# Fitting a Nanobody to the Helices of Lysozyme

The target is lysozyme from bacteria, and the binder is a nanobody. Residues are numbered sequentially along each chain.

Target sequence: MANLIEKIKEQLYKDEGKVNHAYKDSLGYLTIGVGRLIDKDKGGRLSDSEIDILLDNDVREKYNDLVKAIPWVTTLSEPRLAVLVNMSFQLGVAGLLKFRNTLTLIQQGRYEEASKRMLSSLWARQTPNRAKKYSKQLLTNEWQ

Starting binder sequence: EVQLVESGGGLVQAGGSLRLSCVASGINISRNVMAWYRQPPGNERDWVATIVDDDTFYADSVKGRFTVSRDNAKNTLYLQMNSLEPEDTATYYCWDLYNGIWGQGTLVTVSS

Backbone model:
Amino acid sequence: MANLIEKIKEQLYKDEGKVNHAYKDSLGYLTIGVGRLIDKDKGGRLSDSEIDILLDNDVREKYNDLVKAIPWVTTLSEPRLAVLVNMSFQLGVAGLLKFRNTLTLIQQGRYEEASKRMLSSLWARQTPNRAKKYSKQLLTNEWQ
Amino acid sequence: EVQLVESGGGLVQAGGSLRLSCVASGINISRNVMAWYRQPPGNERDWVATIVDDDTFYADSVKGRFTVSRDNAKNTLYLQMNSLEPEDTATYYCWDLYNGIWGQGTLVTVSS
């Protein structure tokens, strides 16, 4: 069974190609990967399990990039580390690094000051509900 | 079940070397952020080293003396400790930061 699946995959890679971005197939349908239909109007989709795989990869990538950029984040508690990972998911790691004063306060364990400073940002004005949630998570050390 | 098991600790004289191992089971650590921590007697755990992909980061107190690495084929994290000093005496812990899992630790004692 596993050997058969691998052989079929090899044949499909050659026959369908492997495309790392959305494209229109010969019938004009939105497609990705190895001939996977994703055009909603044509009945295409990703399954819930496939979406979870993509999210897992994306979270791991942001987490790894964050650690490479500011290694001290690994000393934070899980809820507080998650605040930074979630912000980097939204802003990118480069965007998060612009929060220099907030990051300094977090590194120093000054979470109340850091949480207040997060809320004074343009990011907080543009996404106030998300910013309030993450600020509270940083302050309380409890998952929100 | 997921486990991290450290080994390679022991008694060594100042200036000596040890290589610690952390064998993972139940998870694949090759793509995880992994770290070494140490807990000196009567103190809190201190960060020692972190590896993410091929990048490594070290506490100032061990920089130049310790090297963290991993062997993905053996699903094992290593800490090579050179030029050991008595202040390096501690229980050393392996930590999988992605899964939030600690090993049970291996004791390193550095005598003067």

Every structure here is a computed model, and every effect on binding is a prediction drawn from such models, not a laboratory measurement.

## CDR3 and CDR2 against the helices

Tryptophan 95 to glycine, in CDR3, is worth a look, because it is predicted to improve binding to the target. The starting binder has no reliably modelled placement, so what Trp95 does at the interface can't be read. In the mutant, Gly95 makes no lasting contact with the target. The gain therefore doesn't come from a new contact at this position. One inference is that a large aromatic side chain is simply not needed here. The change is carried forward, and this mutant becomes the running best.

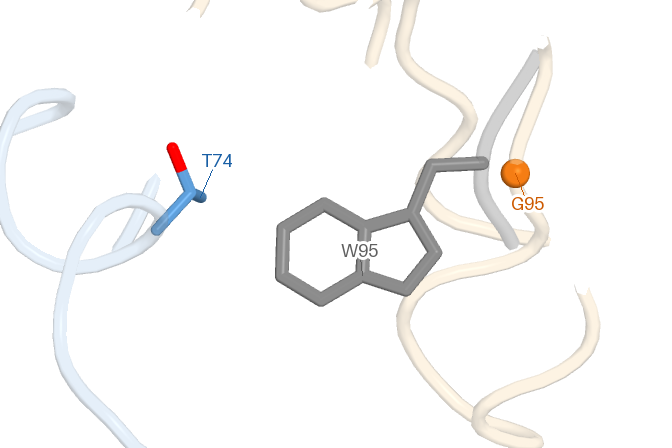
Tryptophan 95 to glycine near target Thr74, with the old side chain in gray, the new one in orange and the target's residues in blue. Only one of the repeated predictions is pictured each time, with dashes for its possible hydrogen bonds; the text follows the consensus of the predictions, so the two can differ.

The binder bearing threonine 50 to asparagine, in CDR2, is predicted to engage the target less tightly than the running best does. In the running best, Thr50 makes only light contact with target Val67 and Thr74. The mutant's placement is uncertain, so no contacts can be assigned to Asn50. Asparagine is larger than threonine and carries a polar amide, which probably gains little beside nonpolar Val67. Threonine 50 stays.

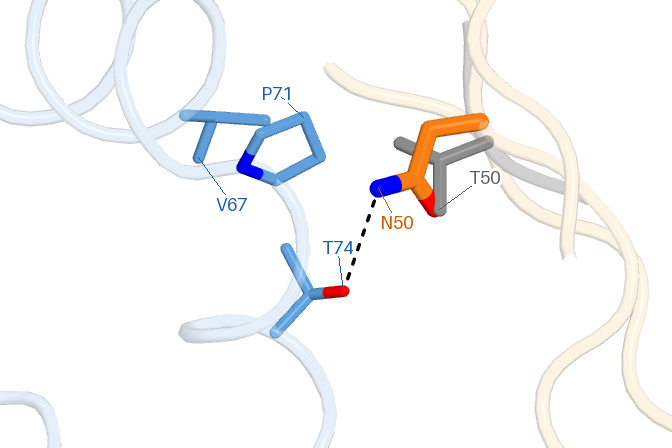
Threonine 50 to asparagine, with target residues Val67, Pro71 and Thr74.

Note: tyrosine 98 to glutamate, in CDR3, is expected to weaken the complex with the target severely. Tyr98 lies against target Arg60 in the running best, while the mutant has no dependable placement from which to read a replacement contact. The result is instructive, because a negative glutamate might seem a natural partner for a positive arginine. A likely reason for the loss is that glutamate lacks the broad aromatic ring that tyrosine lays against Arg60. The running best is unchanged.

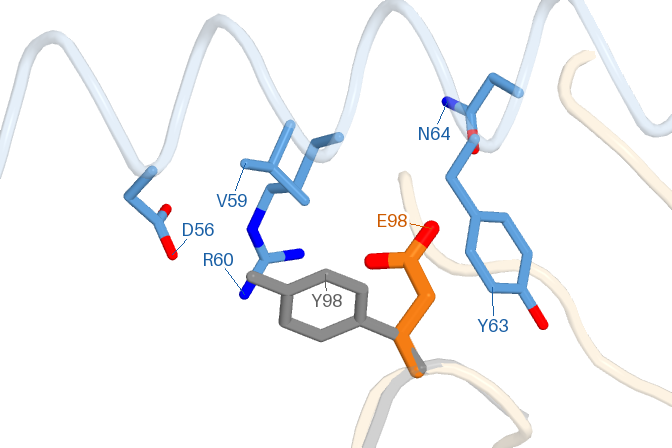
Tyrosine 98 to glutamate, with the mutant laid onto the running best's pose and target residues including Arg60, Tyr63 and Asn64.

Following valine 52 to tryptophan, in CDR2, predicted binding to the target is greatly reduced. Val52 sits against three target residues, Asn64, Val67 and Lys68, so it touches polar, nonpolar and charged neighbours at once. With tryptophan, the model no longer settles on a trustworthy arrangement. Tryptophan is far larger than valine, and the likely problem is bulk: a side chain of that size may not fit where a small one did. Valine 52 is kept.

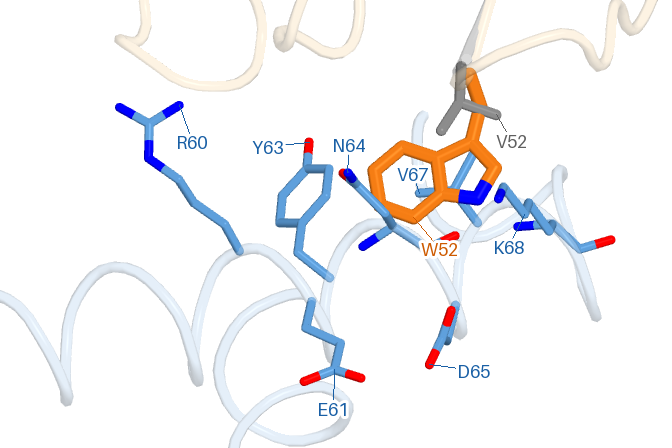
Valine 52 to tryptophan, with the mutant laid onto the running best's pose and target residues including Asn64, Val67 and Lys68.

## Leucine 97 and glycine 100 in CDR3

Leucine 97 to serine together with glycine 100 to tryptophan is worth a look, because the pair is predicted to impair binding to the target. Before the changes, Leu97 rests against target Thr74, and Gly100 has slight contact with target Glu78. Afterwards, neither position has contacts that can be read with confidence. One change shortens a side chain and the other adds a very large one, so this mutant alone can't say which of them does the harm. Neither is carried forward.

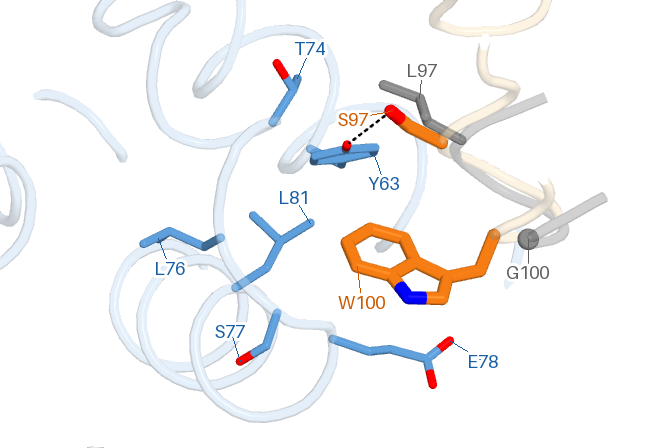
Leucine 97 to serine and glycine 100 to tryptophan, with target residues including Thr74 and Glu78.

The binder bearing leucine 97 to serine alone is predicted to engage the target less tightly than the running best does. This mutant isolates half of the previous pair, and shows that the serine is enough to cost binding by itself. Whether Trp100 adds to the damage remains open. Leu97's contact with target Thr74 has no readable successor, since the mutant's pose is unclear. Serine is much smaller than leucine, and probably can't fill the same space. Leucine 97 stays.

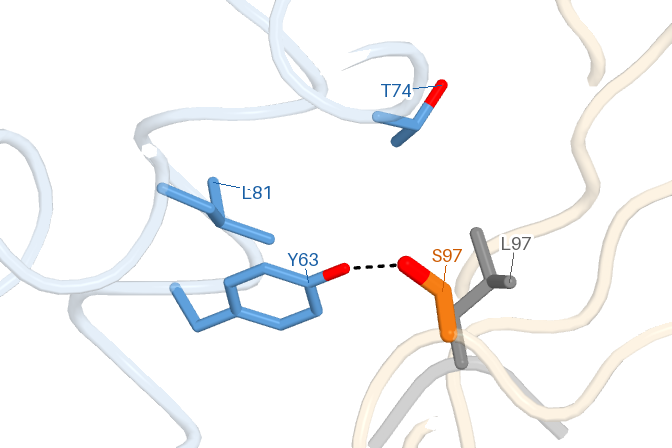
Leucine 97 to serine, with target residues Tyr63, Thr74 and Leu81.

Note: leucine 97 to valine is expected to weaken the complex with the target by a wide margin. The starting point is the same, Leu97 against target Thr74, and again the mutant yields no firm placement. Valine is nonpolar like leucine but smaller, so keeping the nonpolar character is evidently not sufficient. Leucine's particular size and shape may be what counts. Why valine should fare worse than polar serine is something the contacts don't explain. The running best stands.

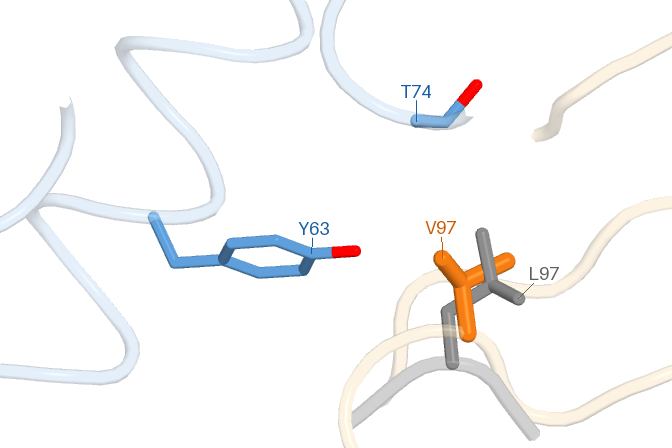
Leucine 97 to valine, with target residues Tyr63 and Thr74.

## CDR2 around target Lys68

Following phenylalanine 57 to tyrosine, predicted binding to the target is greatly reduced. Phe57 lies against target Lys68 and Pro71 in the running best. Tyrosine keeps the aromatic ring and adds only a hydroxyl group, yet the mutant has no settled pose. The hydroxyl is the one chemical difference, so a reasonable inference is that an added polar group is unwelcome at a contact that includes nonpolar Pro71. Phenylalanine 57 is retained.

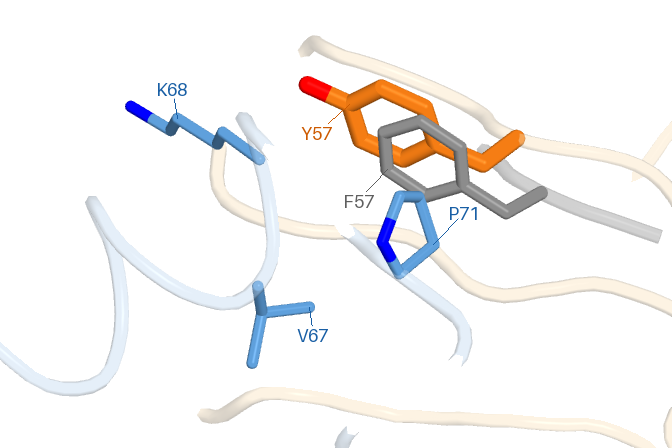
Phenylalanine 57 to tyrosine, with target residues Val67, Lys68 and Pro71.

Valine 52 to leucine is worth a look, because it is predicted to impair binding to the target badly. Val52 still meets target Asn64, Val67 and Lys68 in the running best, and the contacts of Leu52 can't be established. Leucine is nonpolar, like valine, and only slightly larger. Read beside the tryptophan mutant, this suggests that there is little spare room at position 52, even for a modest increase in size. Valine remains.

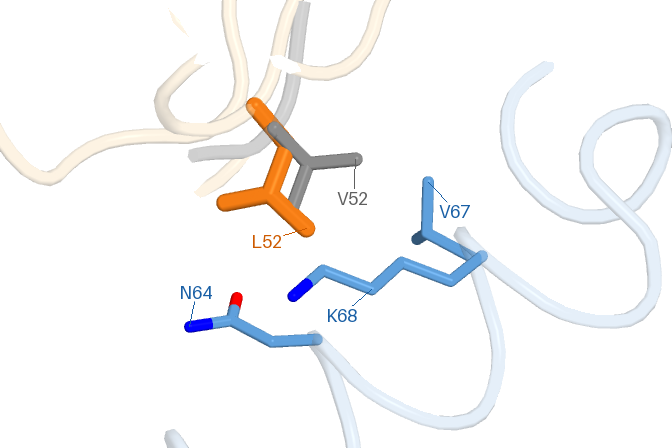
Valine 52 to leucine, with target residues Asn64, Val67 and Lys68.

The binder bearing aspartate 53 to asparagine is predicted to engage the target far less tightly than the running best does. Asp53 both rests against target Lys68 and forms a salt bridge with it. Asparagine is close to aspartate in size but has no charge, so it can't form that salt bridge. This is the likely reason for the loss, although the mutant's own pose is too uncertain to show what Asn53 does instead. Aspartate 53 stays in place.

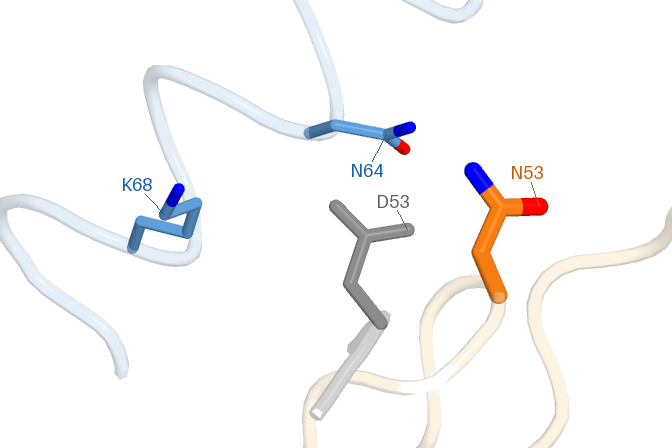
Aspartate 53 to asparagine, with target residues Asn64 and Lys68.

## CDR3 and CDR2 side by side

Note: leucine 97 to phenylalanine is expected to weaken the complex with the target. Here the side chain at position 97 grows instead of shrinking, and stays nonpolar. The contact between Leu97 and target Thr74 again gives way to a pose that can't be trusted. Smaller and larger replacements alike have now cost predicted binding, which fits the idea that leucine's size and shape suit this spot. Leucine 97 is kept.

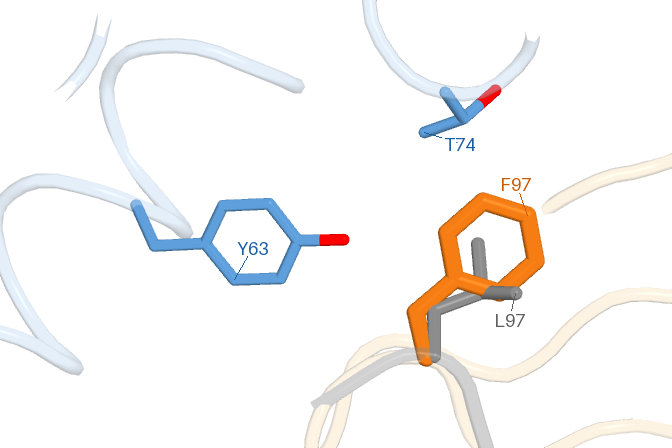
Leucine 97 to phenylalanine, with target residues Tyr63 and Thr74.

Following valine 52 to asparagine, predicted binding to the target is greatly reduced. Asparagine is not much larger than valine, but it is polar. Val52's contacts with target Asn64, Val67 and Lys68 have no dependable replacement in the model. Since bulk is less of an issue than it is with tryptophan, polarity is the likelier fault: a polar amide is a poor substitute for a nonpolar side chain next to Val67. The running best keeps its valine.

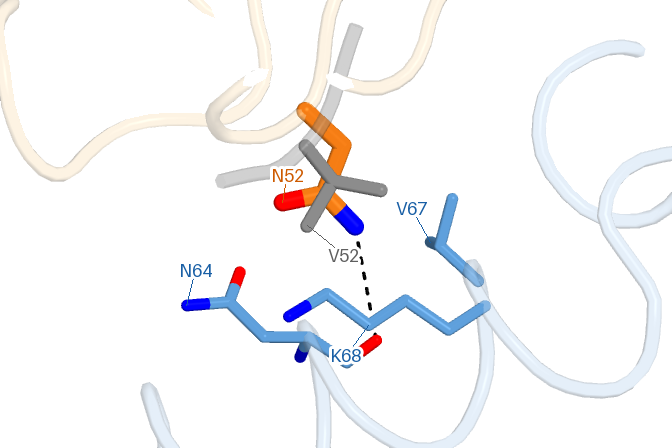
Valine 52 to asparagine, with target residues Asn64, Val67 and Lys68.

Threonine 50 to isoleucine together with aspartate 53 to glutamate is worth a look, because the pair is predicted to improve binding to the target. Thr50's light contact with target Val67 and Thr74 becomes firmer contact between Ile50 and Thr74. Glu53 preserves the salt bridge with target Lys68, though it no longer rests against that residue as Asp53 did. Nearby, the binder's Asp55 gains a salt bridge with Lys68 too. A larger nonpolar side chain and a retained negative charge both plausibly suit this region, but the two changes arrive together and the credit can't be divided. Both are carried forward in the new running best.

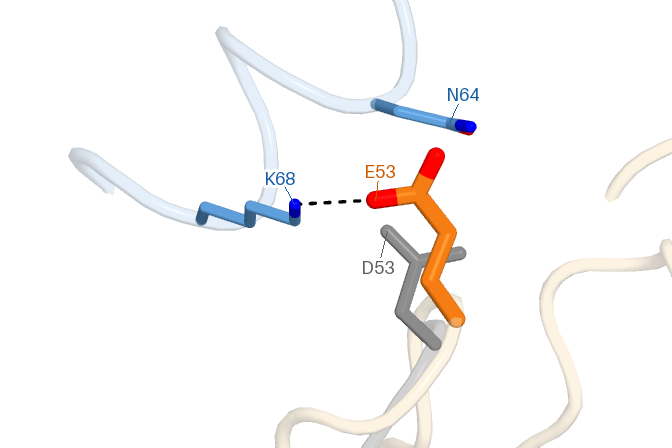
Aspartate 53 to glutamate, with target residues Asn64 and Lys68.

## CDR1 and its CDR2 neighbours

The binder bearing valine 33 to methionine, in CDR1, is predicted to engage the target far more tightly than the running best does. Val33 touches only target Tyr63, whereas Met33 reaches Tyr63, Asn64 and Val67. Other binder residues gain as well: Tyr37, in the framework, now lies against target Thr74, and Ile50 adds contacts with Val67 and Pro71. Methionine is longer than valine and still nonpolar, which probably lets it cover more of the helix surface. The change is carried forward, and this mutant is the new running best.

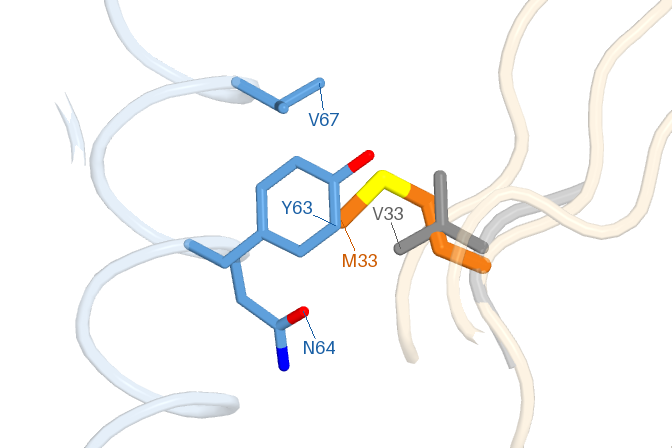
Valine 33 to methionine, with target residues Tyr63, Asn64 and Val67.

Note: isoleucine 50 to threonine together with aspartate 55 to glutamate is expected to weaken the complex with the target. Ile50 lies against target Val67, Pro71 and Thr74. Thr50 loses Pro71 and keeps only faint contact with the other two. Glu55 rests against target Lys68 but no longer forms the salt bridge that Asp55 made, and Tyr37 gives up its packing against Thr74. The smaller, more polar threonine and the lost salt bridge may both contribute, but nothing here separates them. Neither change is kept.

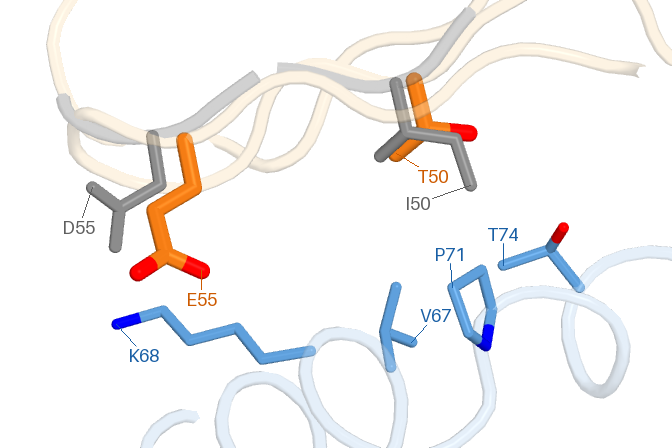
Isoleucine 50 to threonine and aspartate 55 to glutamate, with target residues Val67, Lys68, Pro71 and Thr74.

## CDR3 around target Tyr63

Following tyrosine 98 to histidine, predicted binding to the target is reduced. In the running best, Tyr98 lies against target Arg60, Tyr63 and Asn64 and hydrogen-bonds to Asn64. His98 hydrogen-bonds to both Arg60 and Asn64, but no longer packs against Asn64. An extra hydrogen bond thus fails to compensate. Histidine's ring is smaller than tyrosine's, so it probably covers less of the target. Tyrosine 98 stays.

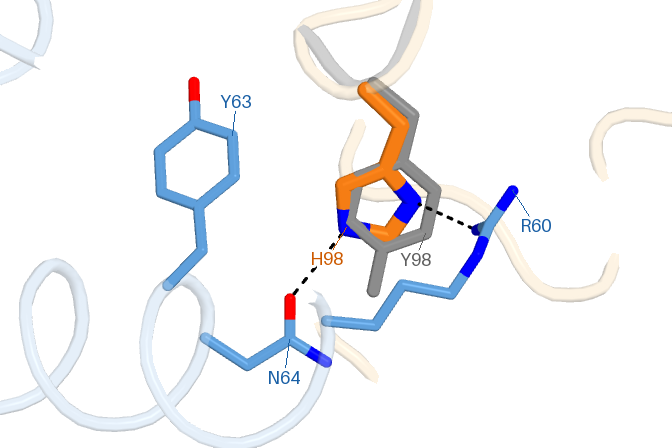
Tyrosine 98 to histidine, with target residues Arg60, Tyr63 and Asn64.

Leucine 97 to isoleucine is worth a look, because it is predicted to impair binding to the target badly. In the running best, the backbone of Leu97 hydrogen-bonds to target Tyr63 while its side chain rests against Thr74. Ile97 loses both contacts and packs against Tyr63 instead. Isoleucine matches leucine in size and polarity and differs only in where it branches, so side-chain shape is the likely cause. The running best is unchanged.

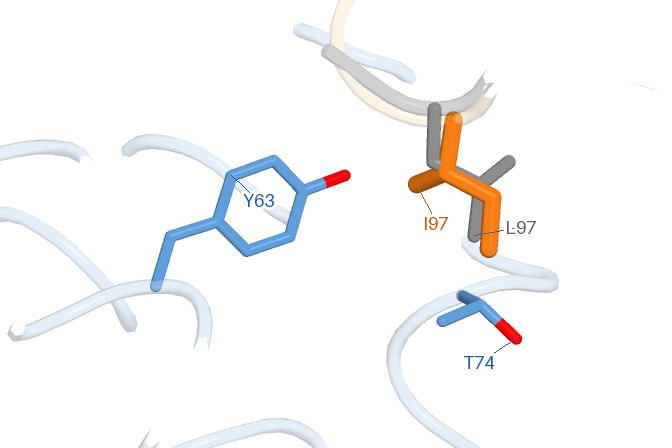
Leucine 97 to isoleucine, with target residues Tyr63 and Thr74.

## The assembled interface

The best design overall is the mutant that gained methionine 33. It carries four changes from the starting binder: Met33, Ile50, Glu53 and Gly95. It is predicted to bind far better than the start, and its interface is modelled with confidence.

Best binder sequence: EVQLVESGGGLVQAGGSLRLSCVASGINISRNMMAWYRQPPGNERDWVAIIVEDDTFYADSVKGRFTVSRDNAKNTLYLQMNSLEPEDTATYYCGDLYNGIWGQGTLVTVSS

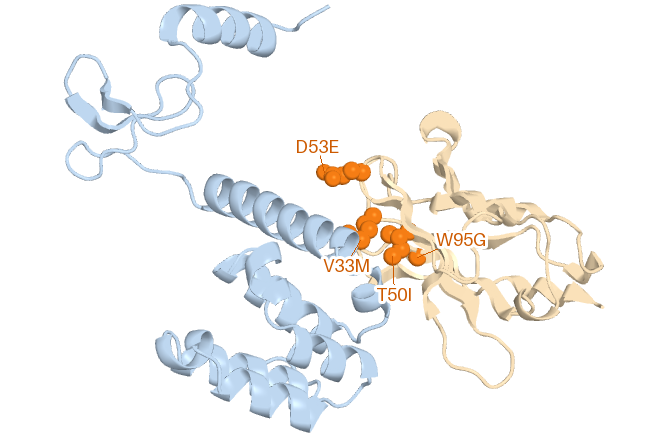
The whole complex, with the target in pale blue, the binder in pale orange and the side chains that differ from the start as orange spheres.

## What this target wants from a binder

The predictions favor a largely nonpolar surface laid along the target's helices, edged with negative charge where Lys68 sits.

At position 33, a long nonpolar side chain is favored: methionine spans Tyr63, Asn64 and Val67. Position 50 appears to prefer isoleucine against Val67, Pro71 and Thr74, though it was only ever gained or lost alongside another change. Position 52 calls for something small and nonpolar, since valine outperforms tryptophan, leucine and asparagine. Position 57 favors phenylalanine over tyrosine.

Around Lys68, negative charge is the theme. Position 53 should keep its charge. Glutamate is acceptable there, but its own share of the gain is unknown. Aspartate at 55 also forms a salt bridge, and the case against glutamate there is clouded by the change made with it.

In CDR3, position 97 favors leucine over every substitute tried, and position 98 favors tyrosine, whose broad ring serves Arg60, Tyr63 and Asn64 better than glutamate or histidine does. Position 95 does better with glycine than with tryptophan. The framework contributes too, through Tyr37 at Thr74 and Thr75 and Trp47 at Pro71 and Thr75, though neither was varied.

What to avoid follows from this: extra bulk or polarity at 52, a neutral residue at 53, an added hydroxyl at 57, and any trade of ring surface for charge or hydrogen bonds at 98.